# Designing a minibinder against a bacterial nuclease-like protein

Our target was a bacterial protein containing a Phage-Barnase-EndoU-ColicinE5/D-RelE like nuclease 2 domain. Its binding site spanned several strands and neighbouring helices and loops.

The target sequence, possibly a single domain: MDTVISVDGVPIRLTEERWFHIVENLDDMAGHYDDVLETVADPDLVLPGYRGSLIAVRNYGRKRYLFAIYRQVSCDDGFVITAYFDSKINRKRAIWKKT

The starting 64-residue binder: QNIDGMSLDQFGAFYVISARIIREYGGKLSKEEVLRIYREEAKEKGFPEDAYQDFKARLNEVYQ

Predicted complex (target, then binder):
């Protein structure tokens, strides 16, 4: 298990259980464990997600954006729910952007 | 863990499926056809009815 700090200063855990679920269901995520952590820690933008979750998004080139879905349980704890690559972003929904 | 009636696995699947459906069909088919596609996949995955309302709200942004 590894932990990174979100743009809000909250520690976000990527557990082995969540990582196993991600790669079990999304073959193209294998090998991208560190990319998920980097996306949460240093995104290009953050979007509001469903049901209070947050979406960190980072450009990995070749029309691939990594979307890391996470939840902040408190100011001291959060965790990654899932992650996936996509080519489409609604940038106008962003609540945080890297300058 | 549970997010308003969905397990973490269900919630993650809901995200992935919702994003794919909007990417592949949003603005390309009628809203009603896209909602039907969502409902078939949601039924197979066992997503609760209130997830449909979340998806529909997101989909409406594409058609407004």
């Amino acid at each position: 298990m590894d932990t990174v700090i979100s743009v809000d200063g909250v520690p976000i855990r990527l557990t082995e259980e969540r990582w196993f679920h991600i790669v079990e269901n999304l073959d193209d995520m294998a090998g991208h464990y560190d990319d998920v952590l980097e996306t949460v820690a240093d995104p290009d933008l953050v979007l509001p997600g469903y049901r209070g979750s947050l979406i960190a998004v980072r450009n990995y080139g070749r029309k691939r954006y990594l979307f890391a879905i996470y939840r902040q349980v408190s100011c001291d704890d959060g965790f990654v729910i899932t992650a996936y690559f996509d080519s489409k972003i609604n940038r106008k929904r962003a609540i945080w952007k890297k300058t | 863990q549970n997010i308003d009636g969905m397990s973490l696995d269900q919630f993650g699947a809901f995200y992935v499926i919702s994003a794919r459906i909007i990417r592949e069909y949003g603005g390309k088919l009628s809203k009603e056809e896209v909602l039907r596609i969502y409902r078939e996949e949601a039924k197979e995955k066992g997503f609760p009815e209130d997830a449909y309302q979340d998806f529909k709200a997101r989909l409406n942004e594409v058609y407004q």

Nothing was measured in a lab: every structure and outcome here was computed. In each round, a script changed the parent sequence, meaning the best design so far, and only improvements were carried forward.

## Round 1: G12A

We began in the binder's first helix, where G12 grazed target I81 and T82. G12A was predicted to preserve affinity, and the parent sequence stayed. Alanine rested against target T82, so there was apparently room for a methyl group.

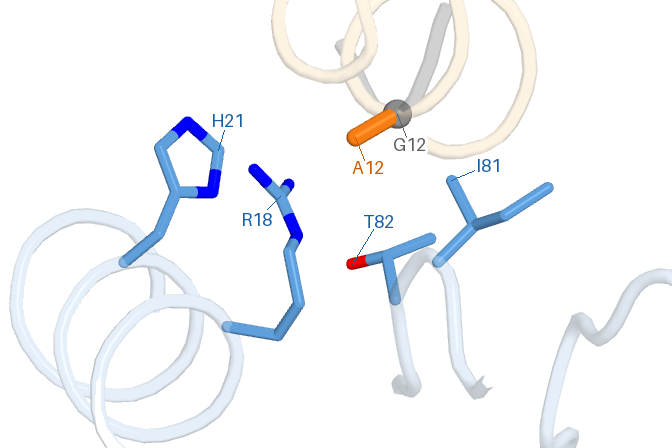
G12A near target R18, H21, I81 and T82, with the old side chain gray, the new one orange and target residues blue. Here and below, any dashes link polar atoms that lie close in one sampled model; the description keeps to bonds found in a majority of the models.

## Round 2: G12Q

The same glycine, beside target I81 and T82, became glutamine. The computed verdict was a severely impaired binder. Glutamine hydrogen-bonded to target R18 and the H21 backbone, but accommodating its bulk probably cost more than those bonds returned.

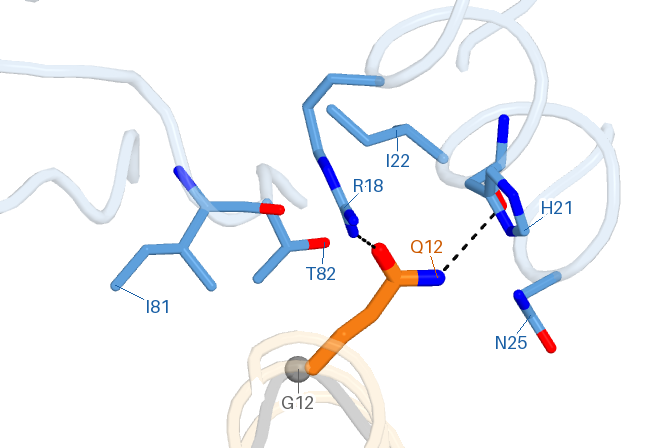
G12Q with target R18, H21, I81 and T82.

## Round 3: Y15E

In the first helix, Y15 lay against target G49, Y50, I55 and I69, hydrogen-bonding to S53 and the Y50 backbone. Introducing Y15E improved predicted binding and gave us a new parent sequence. Glutamate kept both bonds but lost target I55, while binder S18 gained a hydrogen bond to target Y50. Perhaps a flexible side chain satisfied these polar partners with less strain.

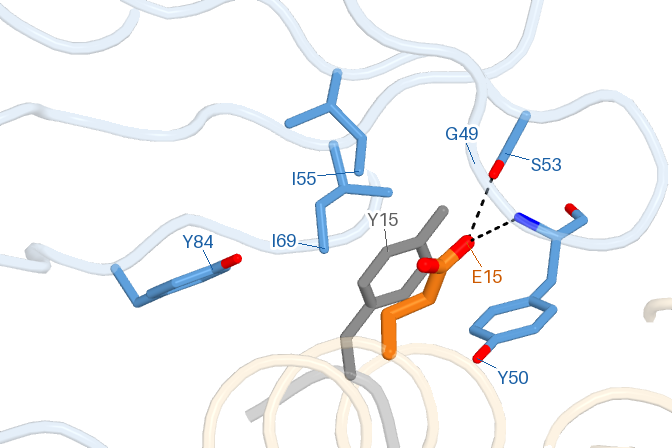
Y15E with target G49, Y50, S53, I55 and I69.

## Round 4: G12N

Next, asparagine replaced binder G12, which skimmed target I81 and T82. This was expected to weaken the complex greatly. Asparagine hydrogen-bonded to target T82, but the binder shifted and its D9 lost a salt bridge to target R18, again suggesting crowding.

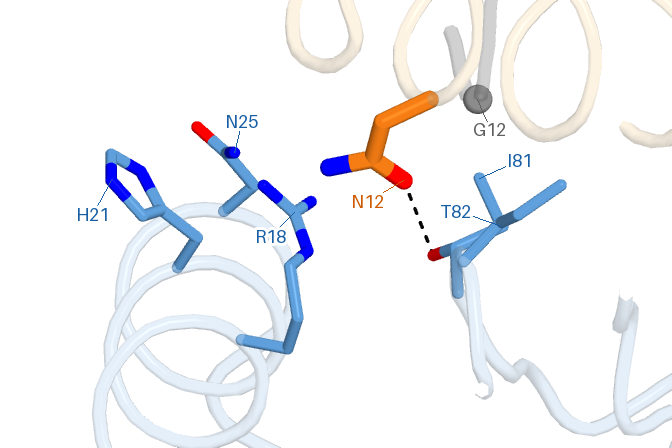
G12N with target R18, H21, I81 and T82.

## Round 5: L8G

Early in the first helix, L8 leaned on target R18 and F79. Following L8G, the design was predicted to bind far less tightly. Glycine only brushed target R18 and I81, so the likely cost was lost hydrophobic packing, perhaps with a less stable helix.

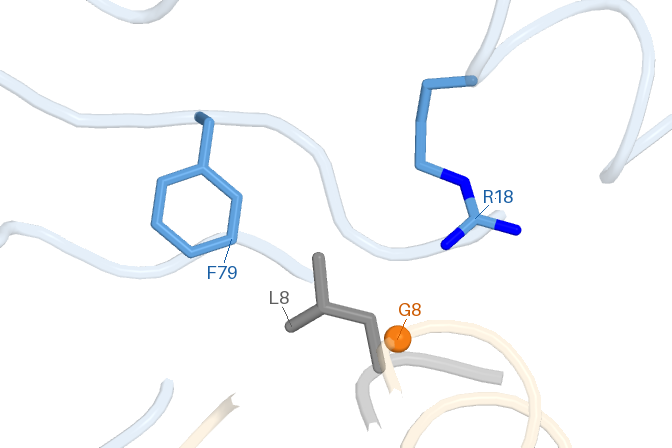
L8G with target R18 and F79.

## Round 6: D50Y

Over in the binder's third helix, D50 formed a salt bridge with target R51. D50Y left predicted affinity about level and was not kept. The new tyrosine lay against R51, and binder D4 gained a salt bridge to that arginine, possibly compensating.

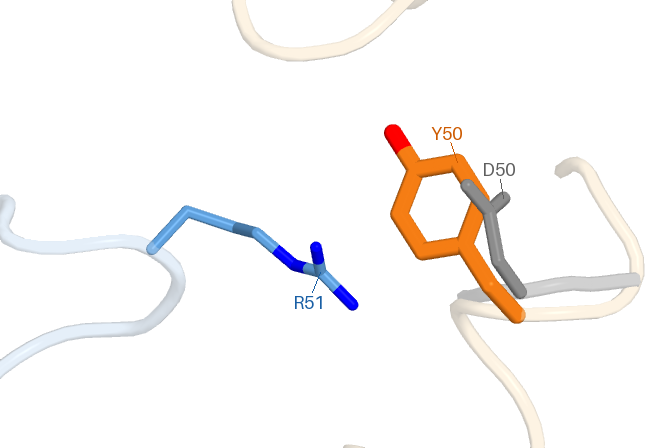
D50Y with target R51.

## Round 7: D9W

Binder D9, in the first helix, paired with target R18 and hydrogen-bonded to H21, though it sat near the similarly charged E17. D9W was modelled as sharply lowering affinity. Tryptophan touched target H21 but made neither polar interaction, suggesting that those mattered more than relieving the repulsion.

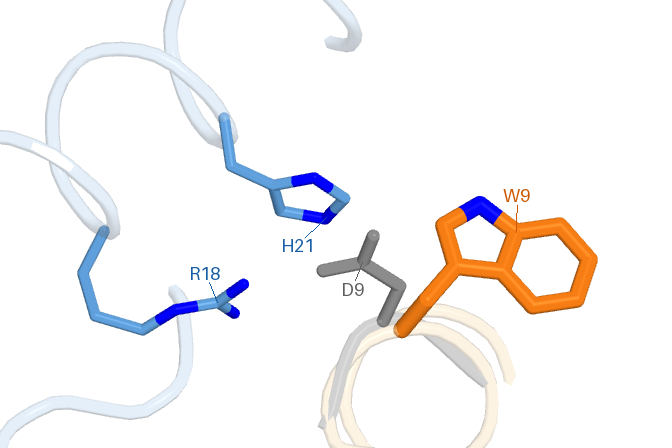
D9W with target R18 and H21.

## Round 8: A19I

Further along that helix, A19 just reached target Y84. For A19I, the predicted verdict was an impaired binder. Isoleucine made fuller contact with Y84, so the contacts alone did not explain the decline; its β-branched shape may have suited the helix less well.

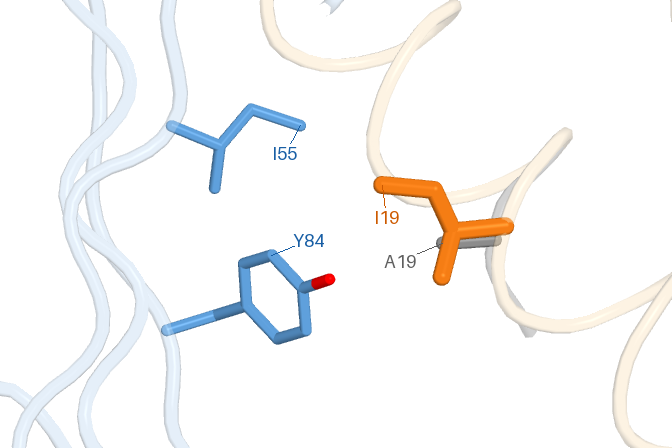
A19I with target I55 and Y84.

## Round 9: F55L

In the third helix, F55 made only glancing contact with target Y50. Introducing F55L brought a decline in predicted binding. Leucine had no lasting hold on the target, and binder E15 and S18 lost contacts with Y50. The ring may have supported the interface from behind.

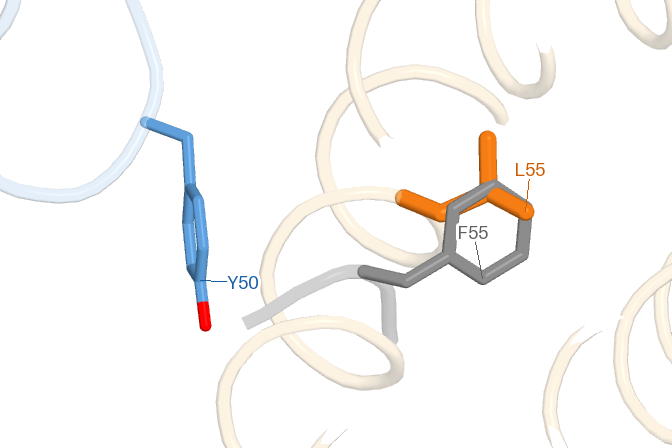
F55L with target Y50.

## Round 10: D4S

In the binder's opening loop, D4 touched target R51 and made a backbone hydrogen bond with it. D4S was expected to leave the complex about as stable, so the parent sequence stood. Serine preserved both contacts, which apparently needed no negative charge.

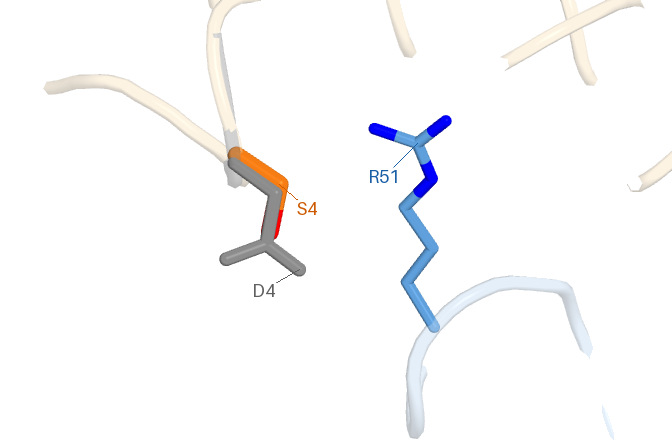
D4S with target R51.

## Round 11: L8Q

We returned to binder L8, nestled against target R18 and F79. After L8Q, modelled binding was far weaker. Glutamine reached both residues and even hydrogen-bonded to R18, but a polar amide was probably a poor substitute for leucine beside an aromatic ring.

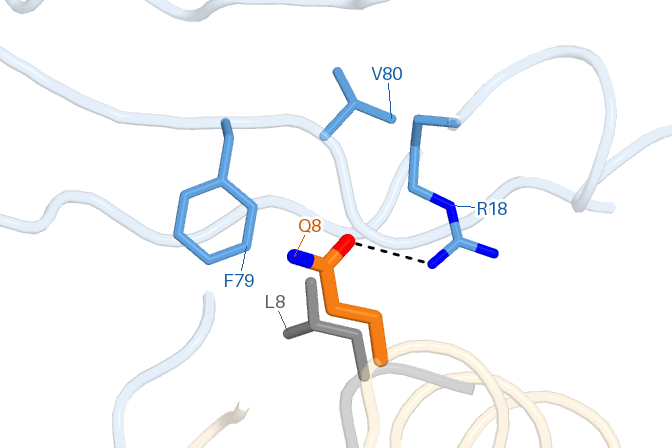
L8Q with target R18, F79 and V80.

## Round 12: V16T

In the first helix, V16 sat against target Y84. V16T led to a predicted affinity loss. Threonine, similar in shape, kept that contact, which suggests that its hydroxyl was unwelcome where a methyl group had been.

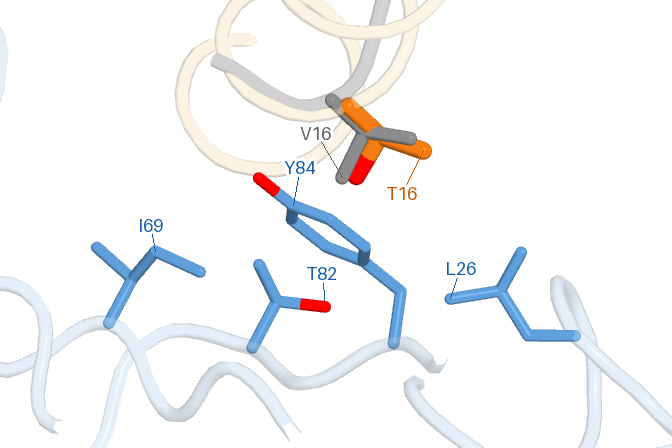
V16T with target L26, I69, T82 and Y84.

## Round 13: G12F

Now phenylalanine replaced binder G12 and its faint contacts with target I81 and T82. The prediction classed this as strongly affinity-lowering. The ring reached target H21, I22, N25, L26 and T82, but the binder moved and its E15 lost hold of target Y50. The added bulk probably displaced the helix.

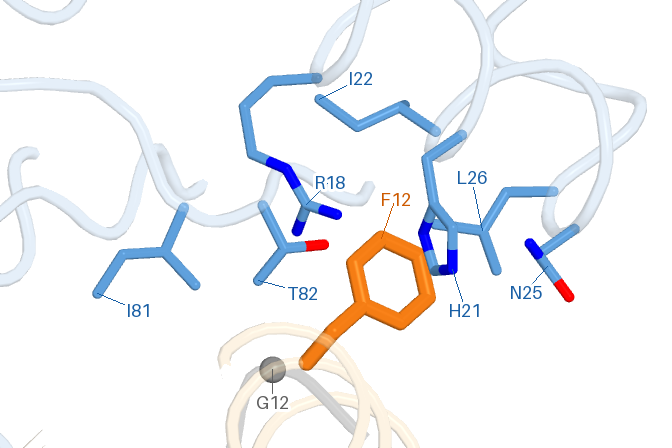
G12F with target H21, I22, N25, L26 and T82.

## Round 14: F14W

Binder F14, also in the first helix, rested on target Y50. The computed verdict on F14W was a poorer binder. Tryptophan still met Y50, but binder E15 traded its hydrogen bonds with target Y50 and S53 for one with Y84. The larger ring may have disturbed its neighbour's fit.

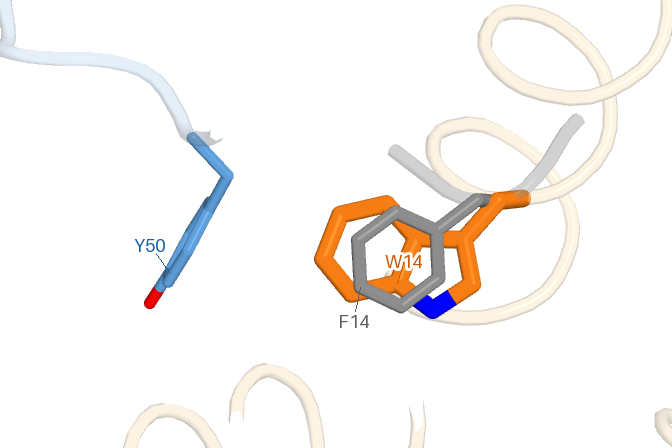
F14W with target Y50.

## Round 15: E15R

Binder E15 touched target G49, Y50 and I69, hydrogen-bonding to S53 and the Y50 backbone. Introducing E15R produced no real shift in predicted binding, so glutamate stayed. Arginine retained target I69 and hydrogen-bonded to Y84. Apparently neither the negative charge nor the original bonds were essential.

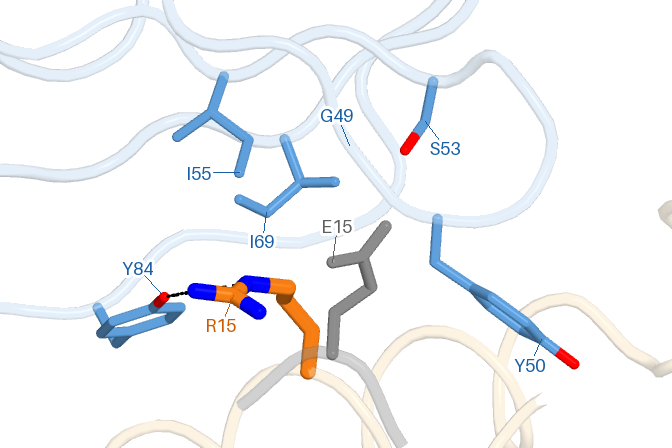
E15R with target Y50, S53, I69 and Y84.

## Round 16: D54I

In the third helix, D54 contacted target Y50 and formed a salt bridge with R51. D54I was expected to weaken the complex. Isoleucine still met Y50 but could not pair with the arginine, the likeliest source of the loss.

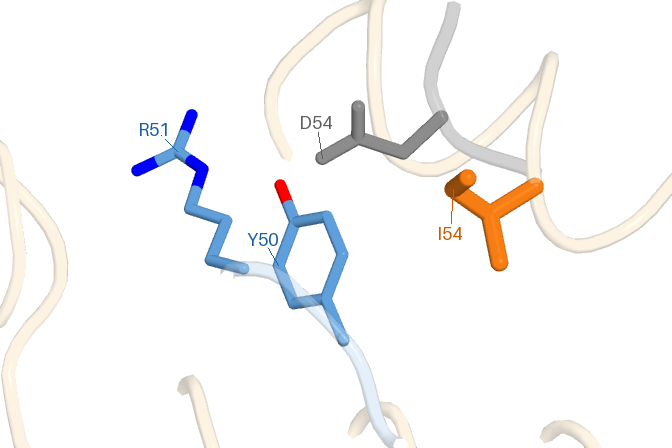
D54I with target Y50 and R51.

## Round 17: F55M

Methionine then replaced binder F55, at the fringe of target Y50. Following this change, the design was predicted to bind less tightly. Like leucine, methionine made no persistent target contact, and binder E15 and S18 lost the same interactions, again suggesting a supporting role for the ring.

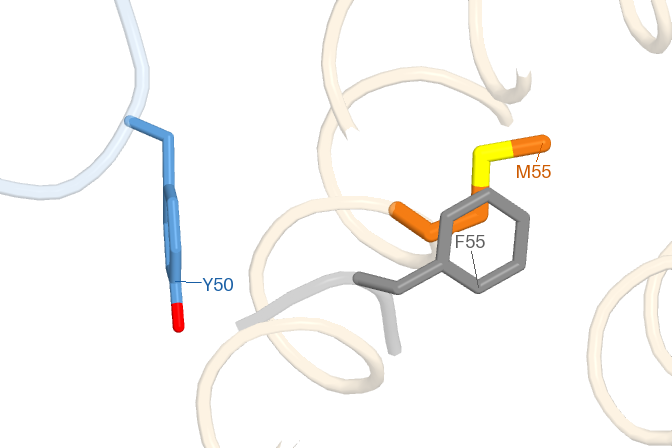
F55M with target Y50.

## Round 18: E15F

Binder E15 still lay against target G49, Y50 and I69, bonded to S53 and the Y50 backbone. E15F yielded a predicted affinity gain and became the parent sequence. Phenylalanine gave up the hydrogen bonds, kept the packing and added target I55. Binder M6 and D50 also gained contacts with target Y50, and binder V16 with target L26. Hydrophobic packing probably paid here, and the starting tyrosine's hydroxyl may have kept its ring from settling as well.

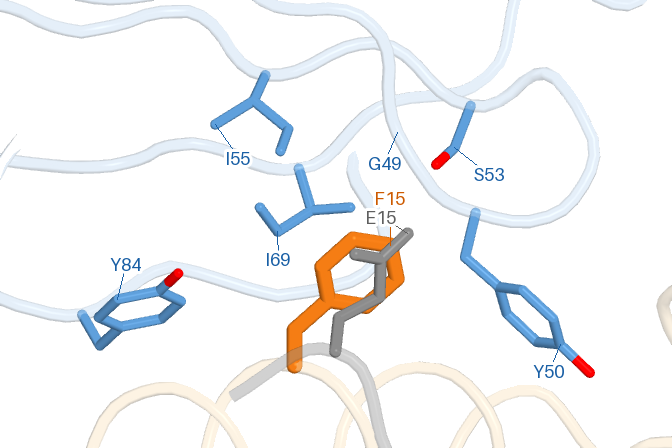
E15F with target G49, Y50, S53, I55 and I69.

## What this target wants from a binder

The best design differed from the start only by Y15F, reached through glutamate. It was predicted to bind far better, with a confidently modelled interface.

Its sequence: QNIDGMSLDQFGAFFVISARIIREYGGKLSKEEVLRIYREEAKEKGFPEDAYQDFKARLNEVYQ

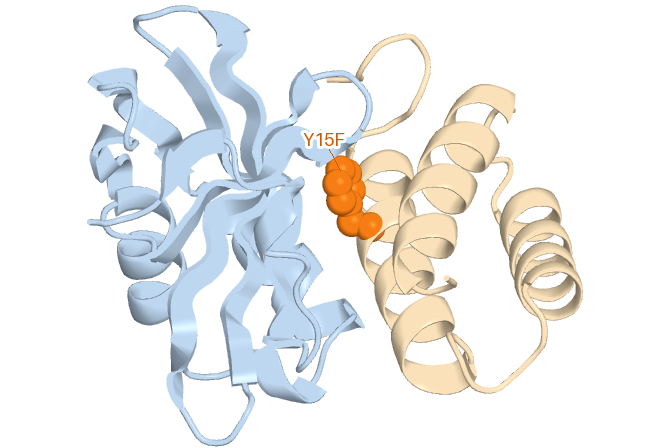
The final complex, with the target pale blue, the binder pale orange and the Y15F side chain as orange spheres.

The predictions favored a hydrophobic face on the binder's first helix: L8 against target R18 and F79, F14 against target Y50, F15 reaching target I55 and I69, and V16 and a small A19 against target Y84. Binder F11 also lay in this interface but was never varied. Position 12 needed glycine or alanine.

Around that face, they favored aspartate at binder position 9, by target R18 and H21, and at 54, by target Y50 and R51, with phenylalanine at 55. Binder positions 4 and 50 each tolerated the substitution tried.

They argued against bulk at binder position 12, glycine or glutamine at 8, a hydroxyl at 16, larger side chains at 14 and 19, and hydrophobic replacements at 9 and 54. Extra contacts alone were no guarantee of better predicted binding.